Researcher: The target is S100 calcium binding protein, beta (Neural), from Cyprinodontiformes.

Target sequence: MSELENAMATIIAVFQKYSEREGDKHKLKKSELKDLLHDELPDLMAHVKDQSTLDSLMESLDADGDSECNFQEFMTFVSVVTACCHEFFEHEDE

Starting minibinder: NNPGPPPRAGEFRVIYPERVEDKDGNIYYFIKLENAGRIYYATVKVDKKENVELLSLKDESGKPVEDERTSNFIEFMLKATLYPFLKAKRQQ

Predicted structure:
Amino acid sequence: MSELENAMATIIAVFQKYSEREGDKHKLKKSELKDLLHDELPDLMAHVKDQSTLDSLMESLDADGDSECNFQEFMTFVSVVTACCHEFFEHEDE
Amino acid sequence: NNPGPPPRAGEFRVIYPERVEDKDGNIYYFIKLENAGRIYYATVKVDKKENVELLSLKDESGKPVEDERTSNFIEFMLKATLYPFLKAKRQQ
């Protein structure tokens, strides 16, 4: 399996690992999103105020207003962060 | 009339980061960004230990952002961007 295929499978597996815990097993509720960020992005979460920041993130991801994050909304977050990261690479030697 | 949908993560983007390094090895990013259709200017410090700190956040008119939810979200997205960027840079 190629590196890109492995990356895609890993993203899906990470989402499912947390979404399948409780409730709708295909969506992340706020507590599951918090667990995902804490365990999978620990450097980020070491410097973030959980309560108001998590509320803001969930609100920004929750396109349909159900207080849960589906896979498409999660992938939007991953895509935005990755694109922003790439923008820093594009300007690093300038 | 609805006030409109809340901002979505897909409406956050870095437009231009300008990098400046001081003599002590600290890196400062002067960042023009867009969040929920509005322009902001952020100053971020990355120290030699790669700790990321938001030093200031201003709206398009140059005024400090007073809305704590907005500033916390922007800080989170900038850190969510910079920590993977710094890690990826080390691996090159």

Modeller: All structures and binding effects discussed here are predictions, not measurements.

Researcher: Is R8H in the binder deleterious to binding of the target?

Modeller: No, it is predicted to be neutral. In a binder loop, Arg8 only grazes the target's Ser60, while histidine rests against the target's Ala63. That exchange seems to matter little, and the starting sequence remains the working design.

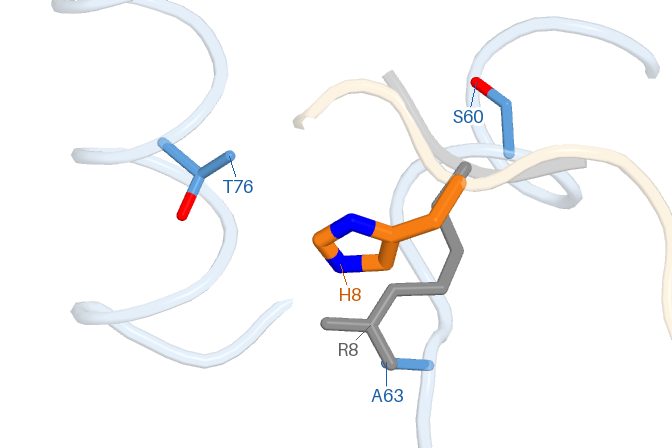
R8H, with the old side chain in gray, the new one in orange, and target residues Ser60, Ala63 and Thr76 in blue. Dashes in these pictures mark polar contacts in a single prediction; the description keeps to bonds found in a majority of the models.

Researcher: Would the F85W mutant hurt the binder's grip?

Modeller: Yes, it is expected to weaken binding. Phe85, on the binder's helix, lies against the target's Cys85, Phe88 and Phe89. Tryptophan keeps both aromatic partners but trades Cys85 for Glu92, and binder Ala88 loses target Phe89. The larger ring probably fits this hydrophobic patch less well.

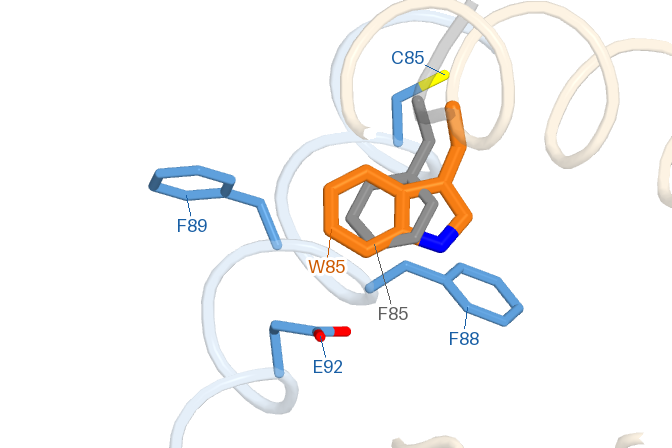
F85W beside target Cys85, Phe88, Phe89 and Glu92.

Researcher: Is I31F+A80E+P84K predicted to bind more strongly?

Modeller: No, its predicted binding is far weaker. Binder strand position 31 still meets target Phe88. On the helix, Glu80 keeps target Leu44 and adds Val81, while Lys84 only skims target Leu41, Val81 and Cys85. Placing charges among these nonpolar groups is a plausible cost, though no swap is tested alone.

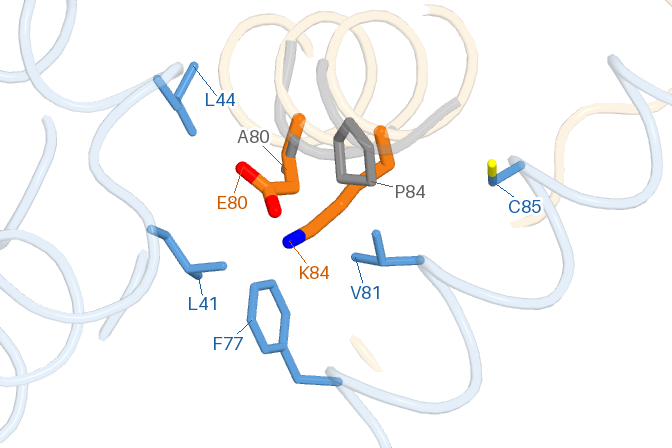
A80E and P84K among target Leu41, Leu44, Phe77, Val81 and Cys85.

Researcher: Predict the outcome of P6F+F73W+F76L on complex formation.

Modeller: It is predicted to be essentially unaffected. The binder's loop residue Phe6 gains contact with target Ser56, Glu59 and Ser60. On its helix, Trp73 leaves target Leu57 but hydrogen-bonds to Ser60, and the smaller Leu76 gives up target Val48 and Phe77. Gains may offset losses, and none of these swaps is kept.

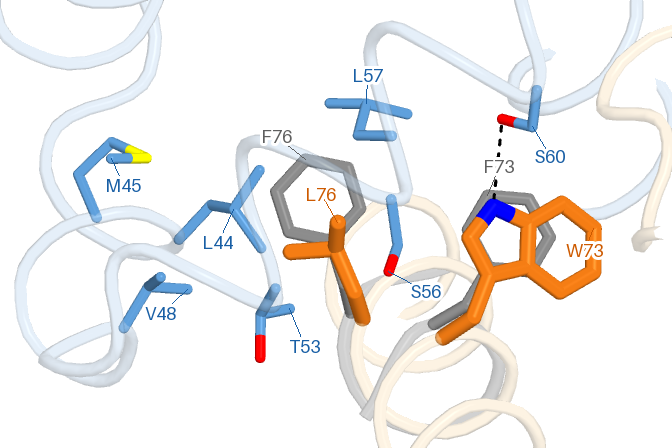
F76L and F73W with target residues including Leu44, Val48, Leu57 and Ser60.

Researcher: Is F76Y deleterious to binding?

Modeller: Yes, the prediction is that it is deleterious. Binder Phe76 nestles among the target's Leu44, Val48, Thr53, Leu57 and Phe77. Tyrosine hydrogen-bonds to that threonine's side chain and backbone but loses Leu44 and Phe77. Satisfying the hydroxyl may draw the ring away from more valuable hydrophobic packing.

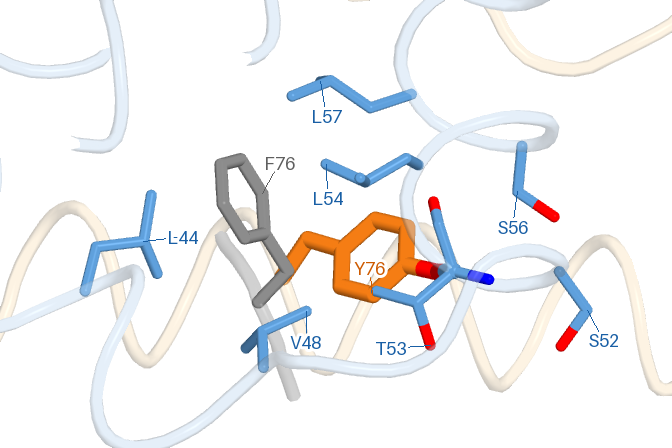
F76Y with target residues including Leu44, Val48, Thr53 and Leu57.

Researcher: Would V14N+T81W+F85W hurt the binder's grip?

Modeller: Yes, modelled binding falls sharply. The binder's strand residue Val14 touches target Cys84, Glu87 and Phe88, whereas polar asparagine finds no lasting partner. Both new tryptophans lose target Cys85. F85W is already unfavourable alone, and the shares of the other two cannot be separated.

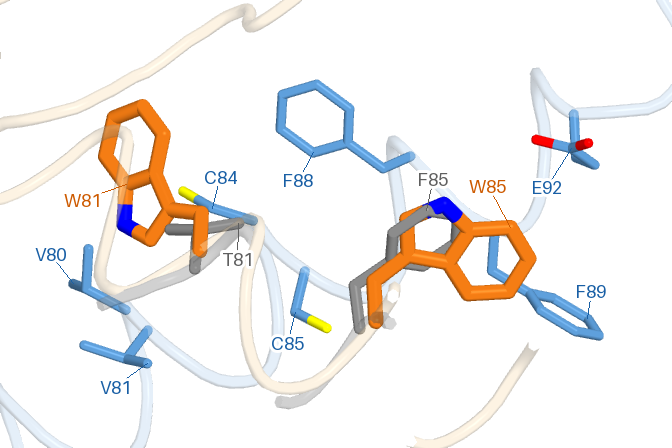
T81W and F85W with target residues including Cys84, Cys85, Phe88 and Phe89.

Researcher: Is the K87S mutant predicted to bind more strongly?

Modeller: No, it appears comparable in the prediction. Lys87 on the binder's helix has only marginal contact with target Asp43 here, so little seems lost when the shorter serine makes no steady contact. Lysine stays.

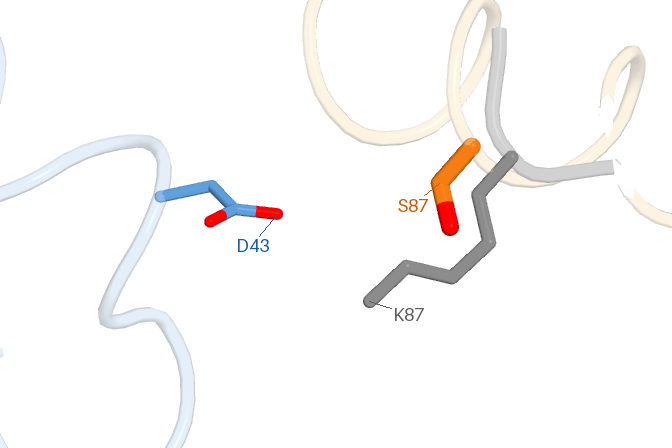
K87S near target Asp43.

Researcher: What does F73Y do to complex formation?

Modeller: It is predicted to leave it about the same. The binder's ring keeps target Ser60 and exchanges Leu57 for Ser56. This partly polar setting may accommodate a hydroxyl more easily than the pocket around binder position 76. The working design is unchanged.

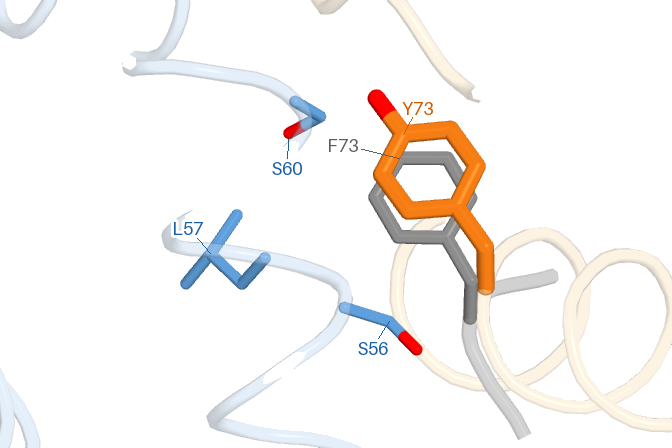
F73Y beside target Ser56, Leu57 and Ser60.

Researcher: Is I31Y+N72R+F73E deleterious to binding?

Modeller: Yes, it is predicted to be severely deleterious. Beforehand, binder Ile31 touches target Phe88, Asn72 hydrogen-bonds to target Ser52, and Phe73 covers target Leu57 and Ser60. The mutant cannot be placed reliably, so its contacts offer no explanation. Replacing a ring with a charge beside leucine could be costly, but that is conjecture.

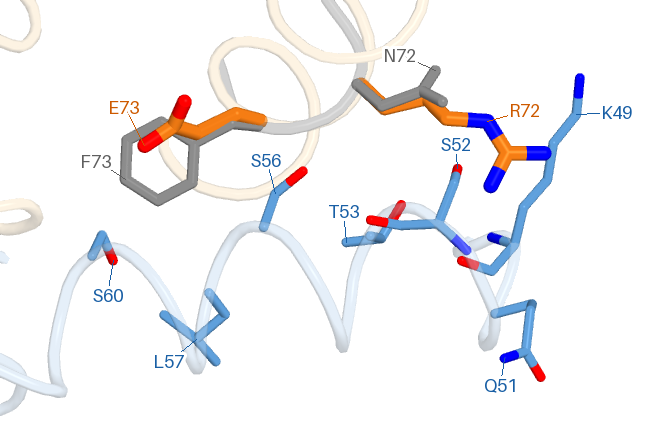
N72R and F73E, with the mutant overlaid on the earlier design's pose, near target Ser52, Thr53, Leu57 and Ser60.

Researcher: Would P84T hurt the binder's grip?

Modeller: No, it is expected to improve it. Binder Pro84 hardly reaches target Cys85, while threonine settles against it. Binder Asn72, Ala80 and Tyr83 also gain target Thr53, Val81 and Leu44, respectively. Proline lacks the backbone NH used in helical hydrogen bonds, so replacing it may let the helix seat better. P84T enters the working design.

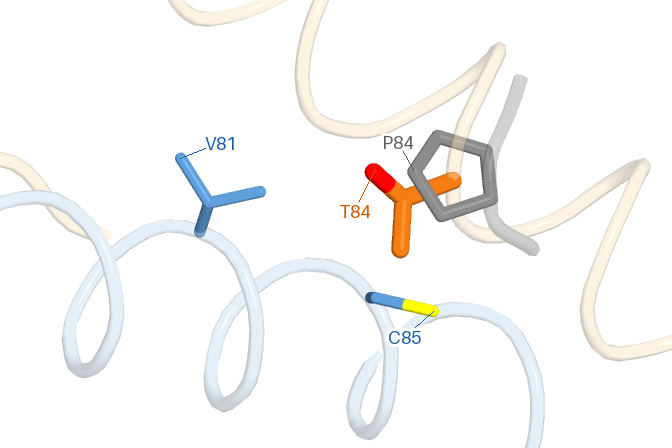
P84T beside target Val81 and Cys85.

Researcher: Is P17A on that background predicted to bind more strongly?

Modeller: No, computed binding is weaker. This proline, on a binder strand, spans target Glu87, Phe88 and His91, and alanine retains only Phe88. The ring seems to supply useful surface that a new salt bridge from binder Arg19 to target Glu92 does not replace.

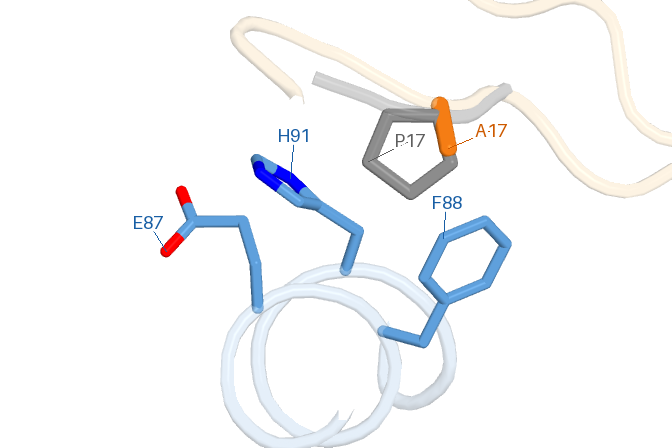
P17A beside target Glu87, Phe88 and His91.

Researcher: Predict the outcome of R69N+A80I+A88K on complex formation.

Modeller: It is predicted to be disfavoured. Along the binder's helix, Asn69 replaces a salt bridge to target Glu59 with hydrogen bonds to Ser56 and Glu59, Ile80 adds target Phe77, and Lys88 keeps target Phe89. However, binder Lys79, Tyr83 and Gln92 lose contacts. The missing salt bridge or extra bulk at position 80 could be responsible.

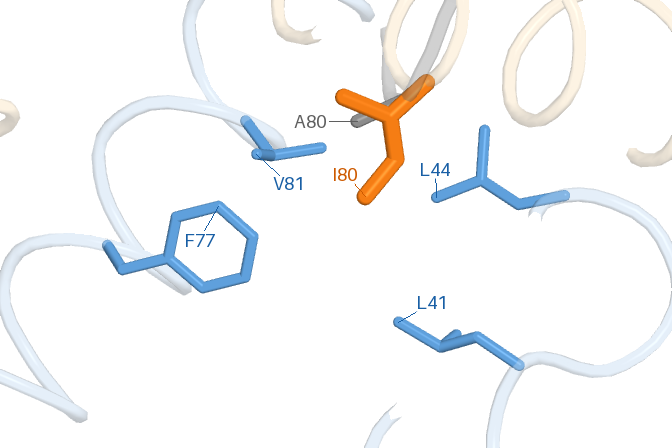
A80I among target Leu41, Leu44, Phe77 and Val81.

Researcher: Is I15L+E68K+K79L deleterious to binding?

Modeller: No, it is predicted to be advantageous. On the binder's helix, E68K removes a negative charge near target Asp50, while K79L gives up a hydrogen bond to the backbone of target His47. Strand position 15 stays at the fringe of target Glu87, and binder Phe76 gains target Leu37. Relief of repulsion is plausible, but no swap can take sole credit. All three join the working design.

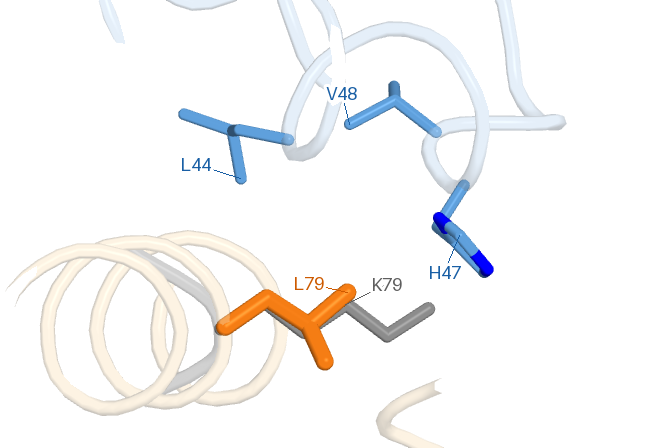
K79L near target Leu44, His47 and Val48.

Researcher: Would N72H+K89W+Q92M hurt the binder's grip?

Modeller: Yes, it is expected to weaken binding. Binder His72 preserves the hydrogen bond to target Ser52, and the terminal Met92 still meets target Phe89. Trp89 on the helix stays against target Phe89 and Glu92 but cannot form lysine's salt bridge with the glutamate. That loss is a likely contributor, though it is not isolated.

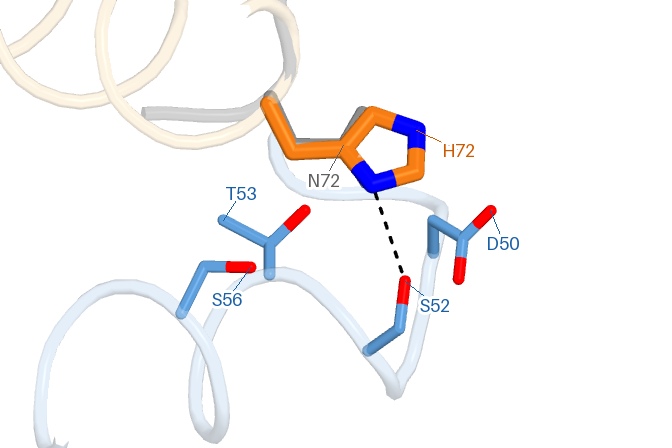
N72H beside target Asp50, Ser52, Thr53 and Ser56.

Researcher: Is A9V+N51D+R69E predicted to bind more strongly?

Modeller: No, predicted binding is comparable. In the binder's loop, Val9 trades a backbone hydrogen bond with target Ser60 for packing that extends to Leu61, Thr76, Phe77 and Val80. The strand's Asp51 hydrogen-bonds to target His47, but Glu69 puts a like charge by target Glu59 where a salt bridge was. These effects may cancel, and the swaps are left out.

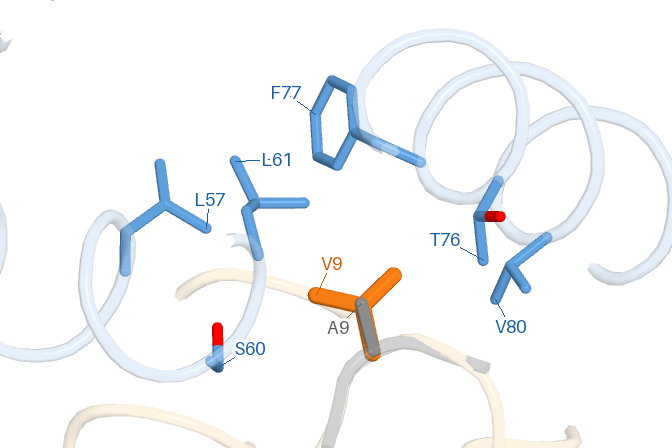
A9V with target residues including Ser60, Leu61, Phe77 and Val80.

Researcher: How does T84I affect complex formation?

Modeller: It is predicted to make little difference. Isoleucine keeps target Cys85 and adds Val81 without clear benefit. Since both branched residues serve, the earlier gain probably does not depend on threonine's hydroxyl. The binder keeps Thr84.

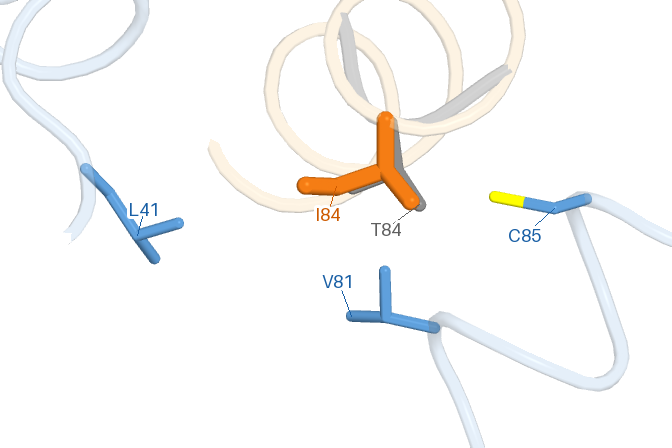
T84I near target Leu41, Val81 and Cys85.

Researcher: Is M77K deleterious to binding?

Modeller: Yes, it is deleterious as modelled. Met77 on the binder's helix lies against target Phe77 and Val80, and lysine holds only Phe77. Both side chains are long and flexible, but lysine's charged tip is probably costly to shield from water on this nonpolar surface.

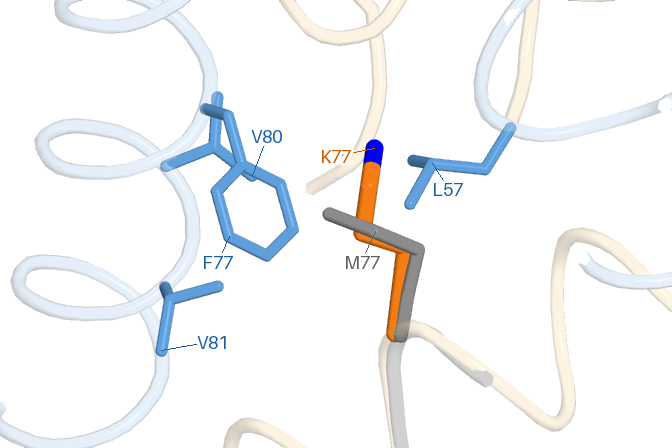
M77K among target Leu57, Phe77, Val80 and Val81.

Researcher: Would F12I+Y16S+T81W hurt the binder's grip?

Modeller: Yes, it is predicted to weaken binding greatly. On the binder's first strand, Ile12 scarcely reaches target Val80 and Cys84, which phenylalanine covers, and Ser16 loses target His91. On the helix, Trp81 again loses target Cys85. Shrinking two aromatics while enlarging a small residue may spoil the fit, with the blame unresolved.

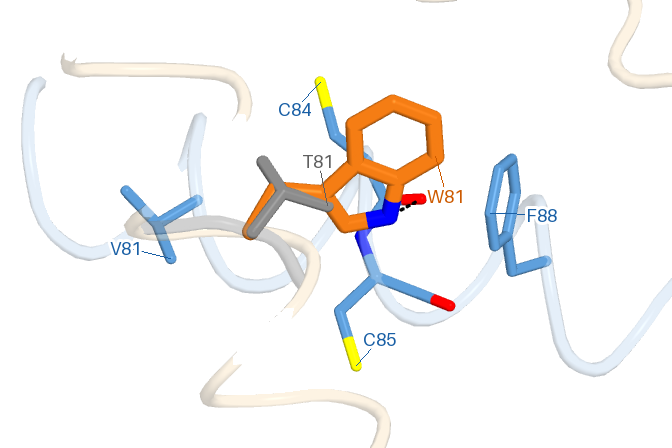
T81W beside target Val81, Cys84, Cys85 and Phe88.

Researcher: Which design comes out best overall?

Modeller: The one carrying I15L+E68K+K79L+P84T. It is predicted to bind far better than the start, with a confidently modelled interface.

Final sequence: NNPGPPPRAGEFRVLYPERVEDKDGNIYYFIKLENAGRIYYATVKVDKKENVELLSLKDESGKPVEDKRTSNFIEFMLLATLYTFLKAKRQQ

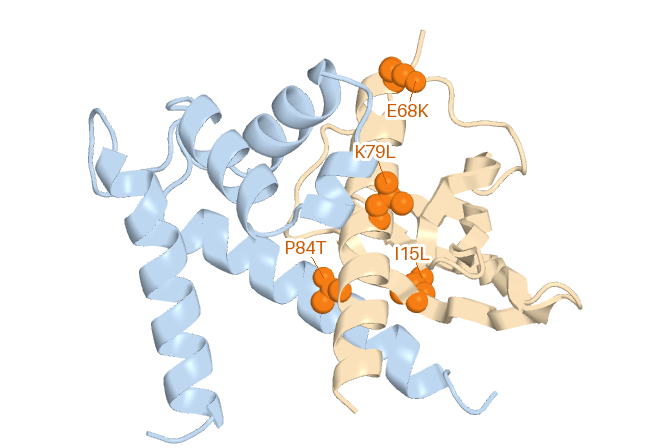
The whole final complex, with the target in pale blue, the binder in pale orange and the side chains changed from the start as orange spheres.

Researcher: What does this target want from a binder?

Modeller: The predictions favour a closely fitted, mostly hydrophobic face. On the binder's helix, that means Phe76 in the pocket lined by target Leu44, Val48, Leu57 and Phe77, an uncharged Met77 beside it, and Phe85 against target Cys85, Phe88 and Phe89. Binder position 73 accepts phenylalanine or tyrosine, and position 84 does better with threonine or isoleucine than with proline. From the strand, Phe12, Val14, Tyr16 and Pro17 cover the target helix from Val80 to His91.

Around that core, the predictions lean toward complementary charge, with binder Arg69, Lys87 and Lys89 pairing with target Glu59, Asp43 and Glu92, and no acid near target Asp50. This evidence is softer, since most comes from combined swaps and K87S alone is neutral in the starting design.

In the binder, they argue against tyrosine at 76, lysine at 77, tryptophan at 85 and trimming Pro17 to alanine. More tentatively, they favour keeping positions 80 and 81 small, and keeping charge away from 73, 80 and 84.